# Substitutions in a minibinder against a HigA family antidote protein

The target was a HigA family addiction module antidote protein from unclassified Xanthomonadales, or one domain of it: MATINKQRPPVHPGDILAEEFLLPMHMSQYRLAKECQMSPRHVNELVKRLRAVTAPTALALGKFFGVDPQWWMNLQSHYELELARRSTVVAKKVARVKPFANAA

The starting minibinder had 84 residues: SRELAIRALERLVKAIEKAQKEGDRSNPAIAKVTKAQLEILKQWVEKMKDPGLFDKYLYLFYVAFGDLGPVFEELLEEEEAKAQ

The two are predicted to dock like this:
Amino acid sequence: MATINKQRPPVHPGDILAEEFLLPMHMSQYRLAKECQMSPRHVNELVKRLRAVTAPTALALGKFFGVDPQWWMNLQSHYELELARRSTVVAKKVARVKPFANAA
Amino acid sequence: SRELAIRALERLVKAIEKAQKEGDRSNPAIAKVTKAQLEILKQWVEKMKDPGLFDKYLYLFYVAFGDLGPVFEELLEEEEAKAQ
């Protein structure tokens, strides 16, 4: 089993939208925006990794592409955790957090 | 190995196909997979057969299809046992 290479850049949901949906389907960002009731700017920002997939967006993309909205939220939450794990500022803060001791 | 992982993923795809065809909802992780998600998974498994793409698409599988991870790992353990 090959190990996951954690040196690769974190995958943003916009990367998946562009590379695995729009590109193979020859679908423009403008058409996706129309179909999903989003502005073209919103779609462009997703693809450029400048905007998070929120729950409303996940619902729209999920309905349009026939995937569970959770599928999109999994990509987004993983991206956010990977960024946070690579942050030295976050790591220093988390290092000071102690696990809750079960009183029972 | 890459070959064992691909065989396990192909078995996973077949299990999901069978469950959808038969309406079998007994495995919650399999039952929640939509037909569109199954088609995406099938495409990604084919891409994994290219050694240059294997790590990328295995990573994407774990991220996007997270609930299927444990099912895949059980199948992979079975494939590893057969190979010994």

The site combined a hydrophobic patch (target V11, I16, F21, V67, W71 and L75) with the acidic pair E19 and E20 and the loop backbone at G66 and D68. The binder engaged it mainly through helices 3 and 4.

All structures and binding outcomes here came from computation, and none was measured. Each round began from the baseline, the best design up to that point.

## Round 1: Y57F+L58M

Y57F+L58M, in helix 4, was predicted to impair binding. Y57 had hydrogen-bonded to target E20, while L58 only grazed target A2. The variant could not be placed reliably. Phenylalanine's missing hydroxyl was a plausible cause, though neither substitution was tested alone.

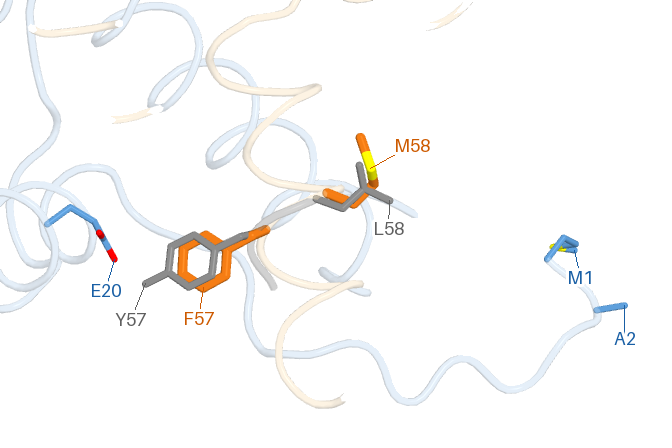
Y57F+L58M near target A2 and E20, with old side chains gray, new ones orange and target residues blue. Here and below, any dashes link polar atoms that lie close in one sampled model; the description keeps to bonds found in a majority of the models.

## Round 2: Y62F+L76T

Y62F+L76T left predicted binding about the same and was not kept. Y62 in helix 4 and L76 in helix 5 had rested against target I4 and M1, respectively. Both contacts vanished, and binder Y59 also left I4, while binder W44 gained packing against target E20. The target's N-terminus seemed to contribute little.

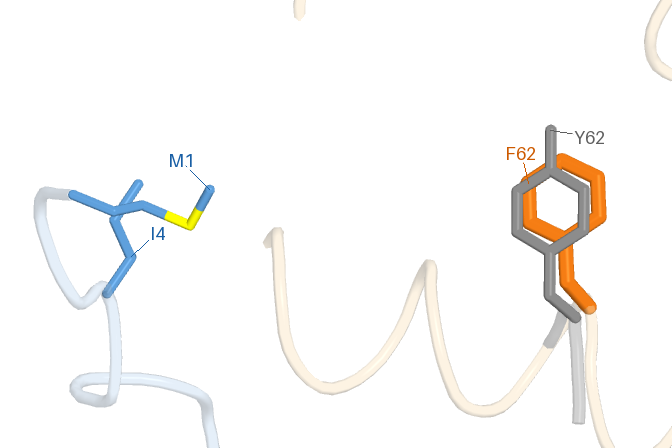
Y62F beside target M1 and I4.

## Round 3: D55S+K56D

D55S+K56D, in helix 4, was predicted to destabilize the complex. D55 had only brushed target R8, but K56 had formed a salt bridge with target E19. No dependable arrangement emerged, perhaps because aspartate turned that attraction into repulsion.

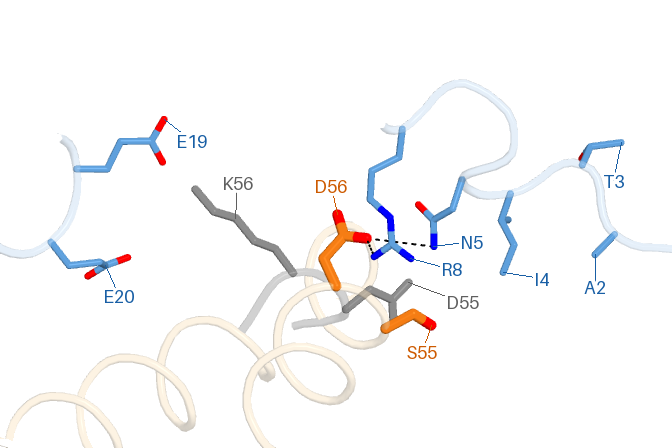
D55S+K56D with target R8, E19 and E20.

## Round 4: I40T

I40T, in helix 3, made the design far less likely to bind, by the model. I40 had nestled against target F21 and W71, and the variant found no convincing fit. Smaller, polar threonine probably covered those aromatic rings poorly.

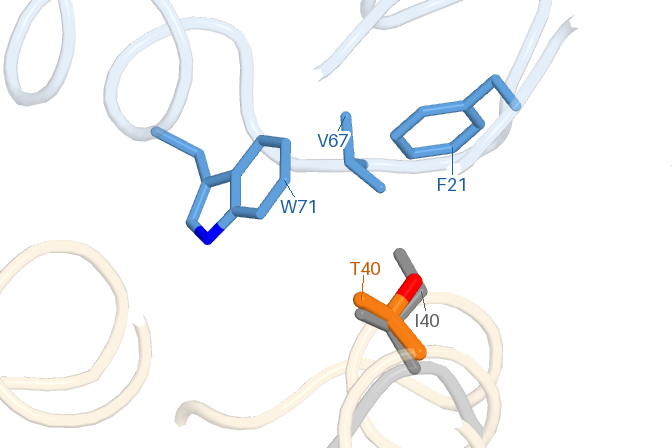
I40T with target F21, V67 and W71.

## Round 5: T34Y+A64W

The model predicted impaired binding for T34Y+A64W. Loop residue T34 had hydrogen-bonded to the backbone of target G66, and A64 in helix 4 had sat against target W71 and L75. The new geometry was uncertain, but either bulky ring could have crowded a close approach.

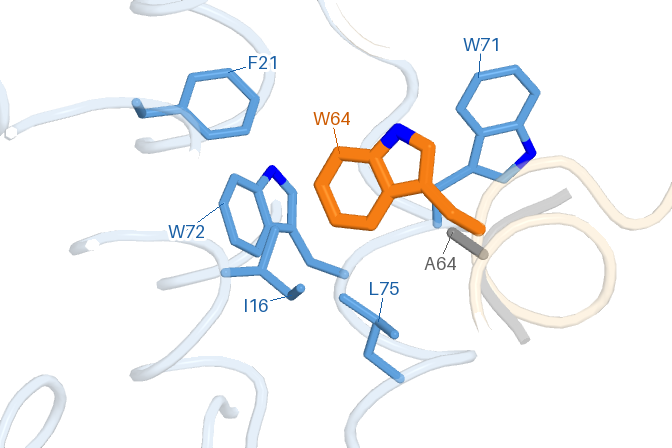
A64W among target I16, F21, W71 and L75.

## Round 6: F65Y

Binder F65Y, in the loop after helix 4, was predicted to improve binding and became the baseline. Both rings lay against target W71. Binder A64 gained a backbone hydrogen bond to target N74, while binder Y59 lost contact with target R8. The added hydroxyl had no evident partner, so the benefit may have come from a small repositioning.

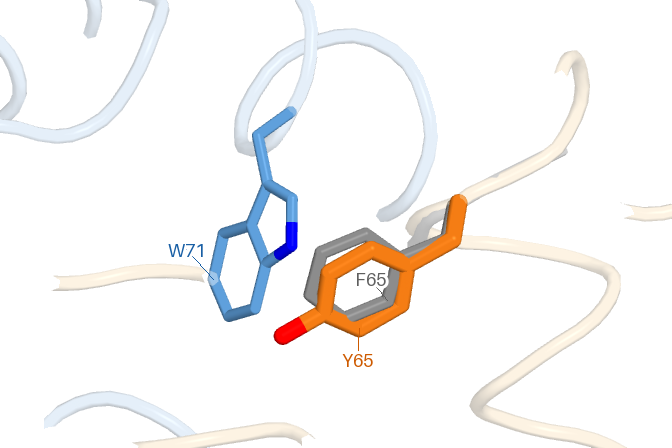
Binder F65Y beside target W71.

## Round 7: W44Y+K56Q

W44Y+K56Q was predicted to destabilize the complex severely. W44 in helix 3 had hydrogen-bonded to target E20 and leaned on W71, while K56 had contacted target R8 and paired with E19. The variant had no trustworthy placement. Tyrosine may have failed to match tryptophan's reach, and glutamine offered no positive charge.

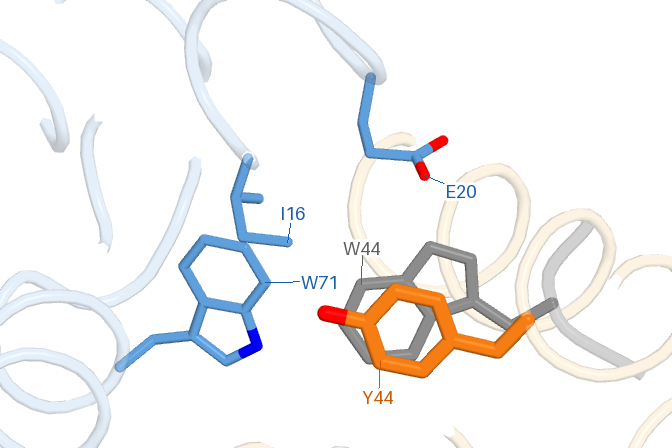
W44Y with target I16, E20 and W71.

## Round 8: L60R+Y65M

L60R+Y65M was less likely to bind, by the model. L60 in helix 4 had covered target V11 and I16. Arginine kept I16 and formed salt bridges with target E19 and E20, while M65 scarcely reached target W71.

Binder T34 gained contact with target V67, and binder A64 a backbone hydrogen bond to W71. However, binder K47 and Y57 lost their bonds to E20, and binder Q37 left W71. The new salt bridges may have come at the expense of existing interactions.

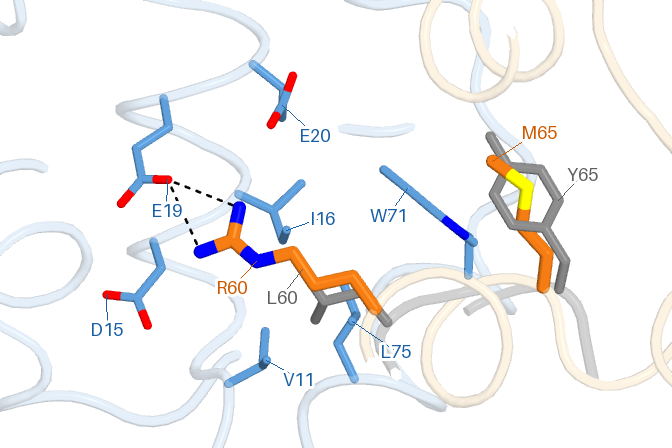
L60R+Y65M with target V11, I16, E19, E20 and W71.

## Round 9: K47Q

K47Q, in helix 3, was predicted to impair binding. Lysine had formed a salt bridge with target E20, whereas neutral glutamine made no lasting contact. This single substitution suggested that the charge pair mattered.

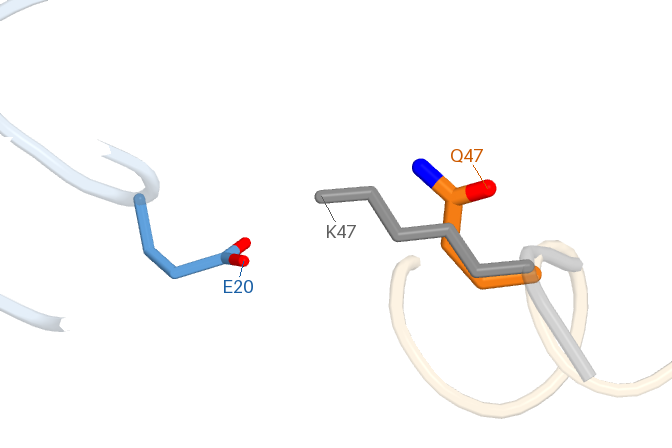
K47Q near target E20.

## Round 10: A36V+L53Q

Predicted binding was essentially unchanged by A36V+L53Q, so the baseline stayed. In helix 3, valine extended alanine's contact with target G66 to V67, but binder Y57 lost its hydrogen bond to target E20, possibly offsetting any gain. Position 53 in helix 4 had no consistent target partner either way.

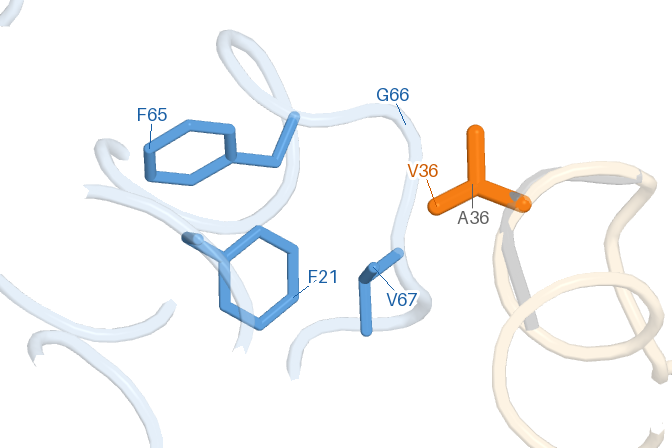
A36V beside target G66 and V67.

## Round 11: K47Y+A64K

K47Y+A64K was predicted to impair binding greatly, and no reliable complex emerged. Tyrosine removed the charge that had paired with target E20. Lysine put a long, charged chain where alanine had fitted against target W71 and L75, probably adding a further penalty.

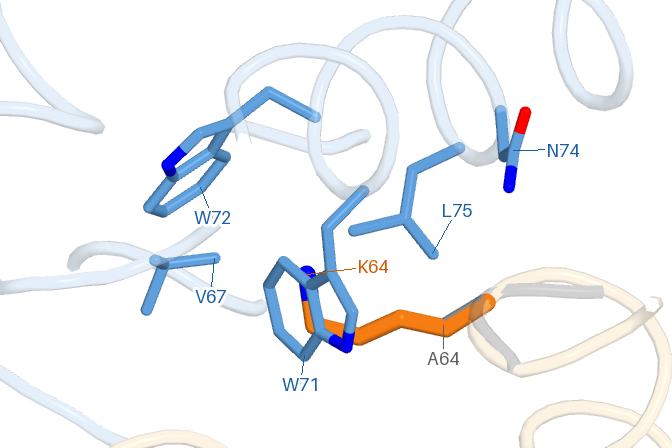
A64K, laid onto the earlier design's pose, with target W71, N74 and L75.

## Round 12: Q37D

Q37D, in helix 3, was predicted to destabilize the complex. Aspartate preserved glutamine's contact with target V67 and hydrogen bond to the D68 backbone, but lost W71. Being one carbon shorter, it apparently could not span all three.

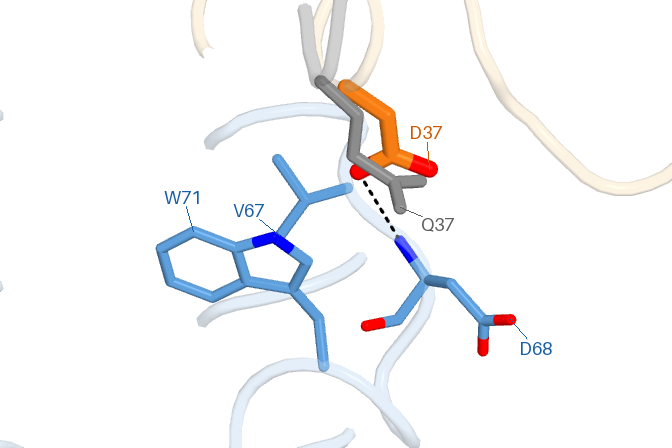
Q37D with target V67, D68 and W71.

## Round 13: K47H+E73F

By the model, K47H+E73F made binding less likely. Histidine, shorter than lysine and mostly neutral, only skimmed target E20. Position 73 in helix 5 made no persistent target contact before or after, leaving the lost salt bridge as the likelier explanation.

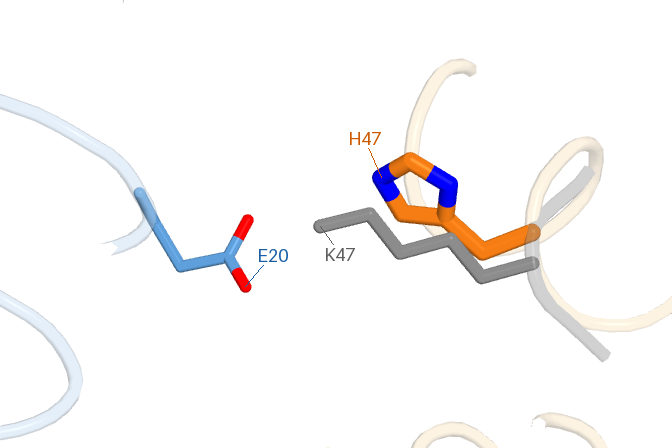
K47H near target E20.

## Round 14: Y57R

Y57R was predicted to destabilize the complex sharply. Tyrosine had hydrogen-bonded to target E20, and the arginine variant could not be positioned with confidence. Although positive charge might seem suited to glutamate, this position probably depended on a hydroxyl held in place by a rigid ring.

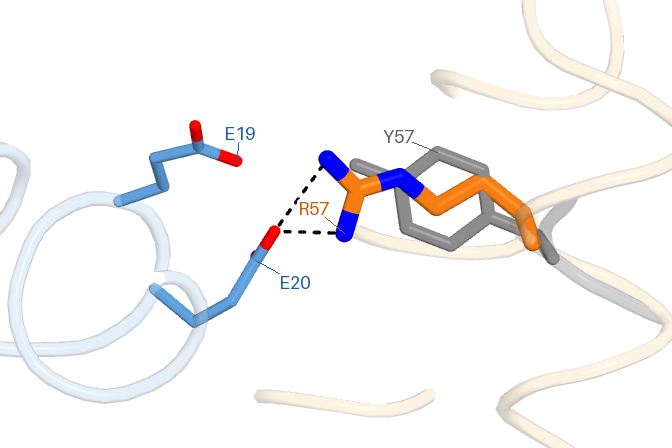
Y57R with target E19 and E20.

## Round 15: D55N+Y65R

D55N+Y65R was predicted to impair binding. Position 55 had no regular target partner in either form, while R65 gave up tyrosine's contact with target W71. Binder A64 switched its backbone hydrogen bond from target N74 to W71 and left L75, and binder Q37 lost its bond to target D68. The ring at 65 may have steadied this region.

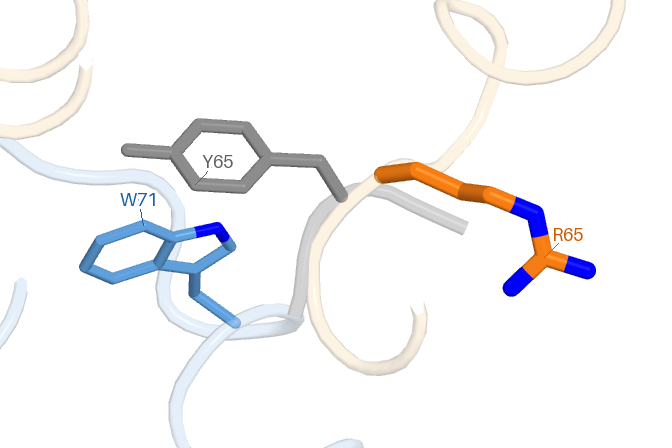
Y65R near target W71.

## Round 16: Y59I+A64E

Y59I+A64E, in helix 4, was much less likely to bind, by the model, and its placement was unresolved. Y59 had both lain against and hydrogen-bonded to target H78. Isoleucine's side chain could not supply that bond, and glutamate brought charge toward hydrophobic target W71 and L75. Either could have been responsible.

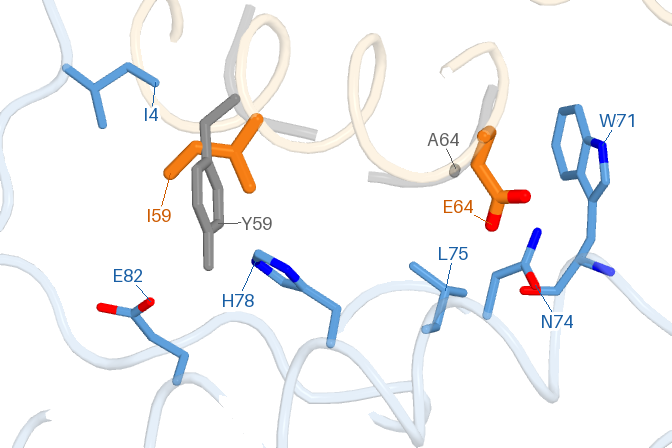
Y59I+A64E with target W71, N74, L75 and H78.

## Round 17: Q37E+K56R

Q37E+K56R was predicted to stabilize the complex and joined F65Y in the baseline. E37 retained glutamine's contacts with target V67, W71 and the D68 backbone, suggesting that Q37D had suffered more from shortness than from charge. R56 kept the salt bridge to target E19 but no longer packed against R8. These contacts did not clearly explain the gain or assign it to either substitution.

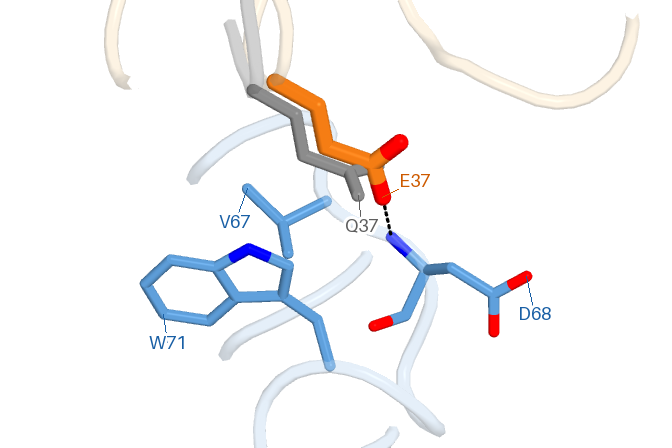
Q37E with target V67, D68 and W71.

## Round 18: A36G+W44F

A36G+W44F was predicted to impair binding severely. Glycine only grazed target F65, G66 and V67, where alanine had sat against G66, and it may have loosened helix 3. F44 touched target E20 but lacked tryptophan's hydrogen bond to it and contact with target W71.

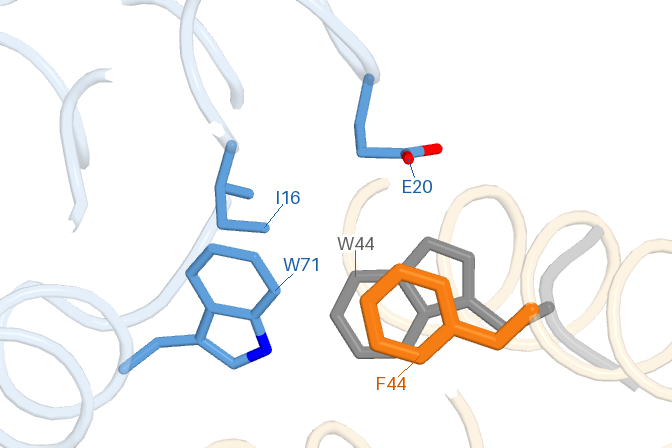
W44F with target I16, E20 and W71.

## Round 19: I40L+L60I

I40L+L60I was predicted to improve binding and was kept. L40 still met target F21 and W71, and I60 still met target V11 and I16. The partners were unchanged and so did not explain the result, though different branching may have given a closer fit at either position.

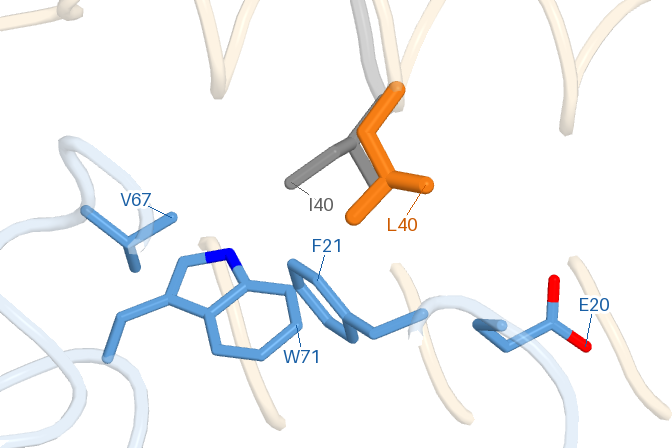
I40L with target F21, V67 and W71.

## The final design

The best design carried Q37E+I40L+K56R+L60I+F65Y and had a confidently predicted interface. By the model, it was far more likely to bind than the start.

Its sequence was: SRELAIRALERLVKAIEKAQKEGDRSNPAIAKVTKAELELLKQWVEKMKDPGLFDRYLYIFYVAYGDLGPVFEELLEEEEAKAQ

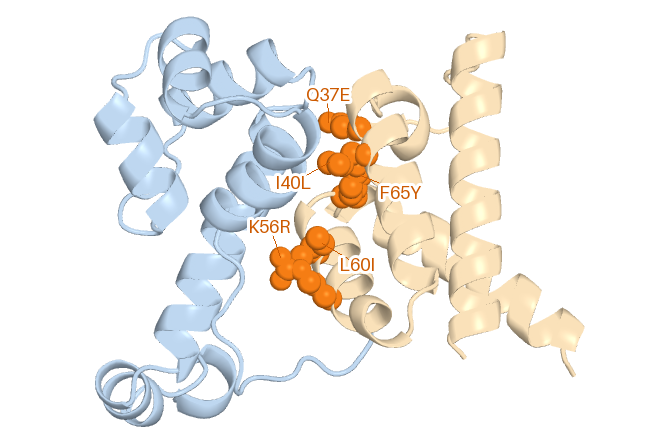
The final complex, with the target pale blue, the binder pale orange and side chains differing from the start as orange spheres.

## What this target wanted from a binder

Over the hydrophobic patch, the predictions favored branched aliphatic residues at binder 40 and 60, best as leucine and isoleucine together, with small alanine at 64 and tyrosine at 65. Position 37 did best with enough length to reach both target W71 and the D68 backbone. Binder Y59 and V63 covered target H78, though their individual contributions were not tested.

At the acidic pair, the predictions favored a positive residue at binder 56 for target E19, and binder W44, K47 and Y57 around target E20. The evidence for positions 44, 56, 60 and 64 came only from paired substitutions.

The predictions argued against a small polar residue at 40, bulk or charge at 64, a shorter chain at 37, losing the ring at 65, and replacing any of E20's partners.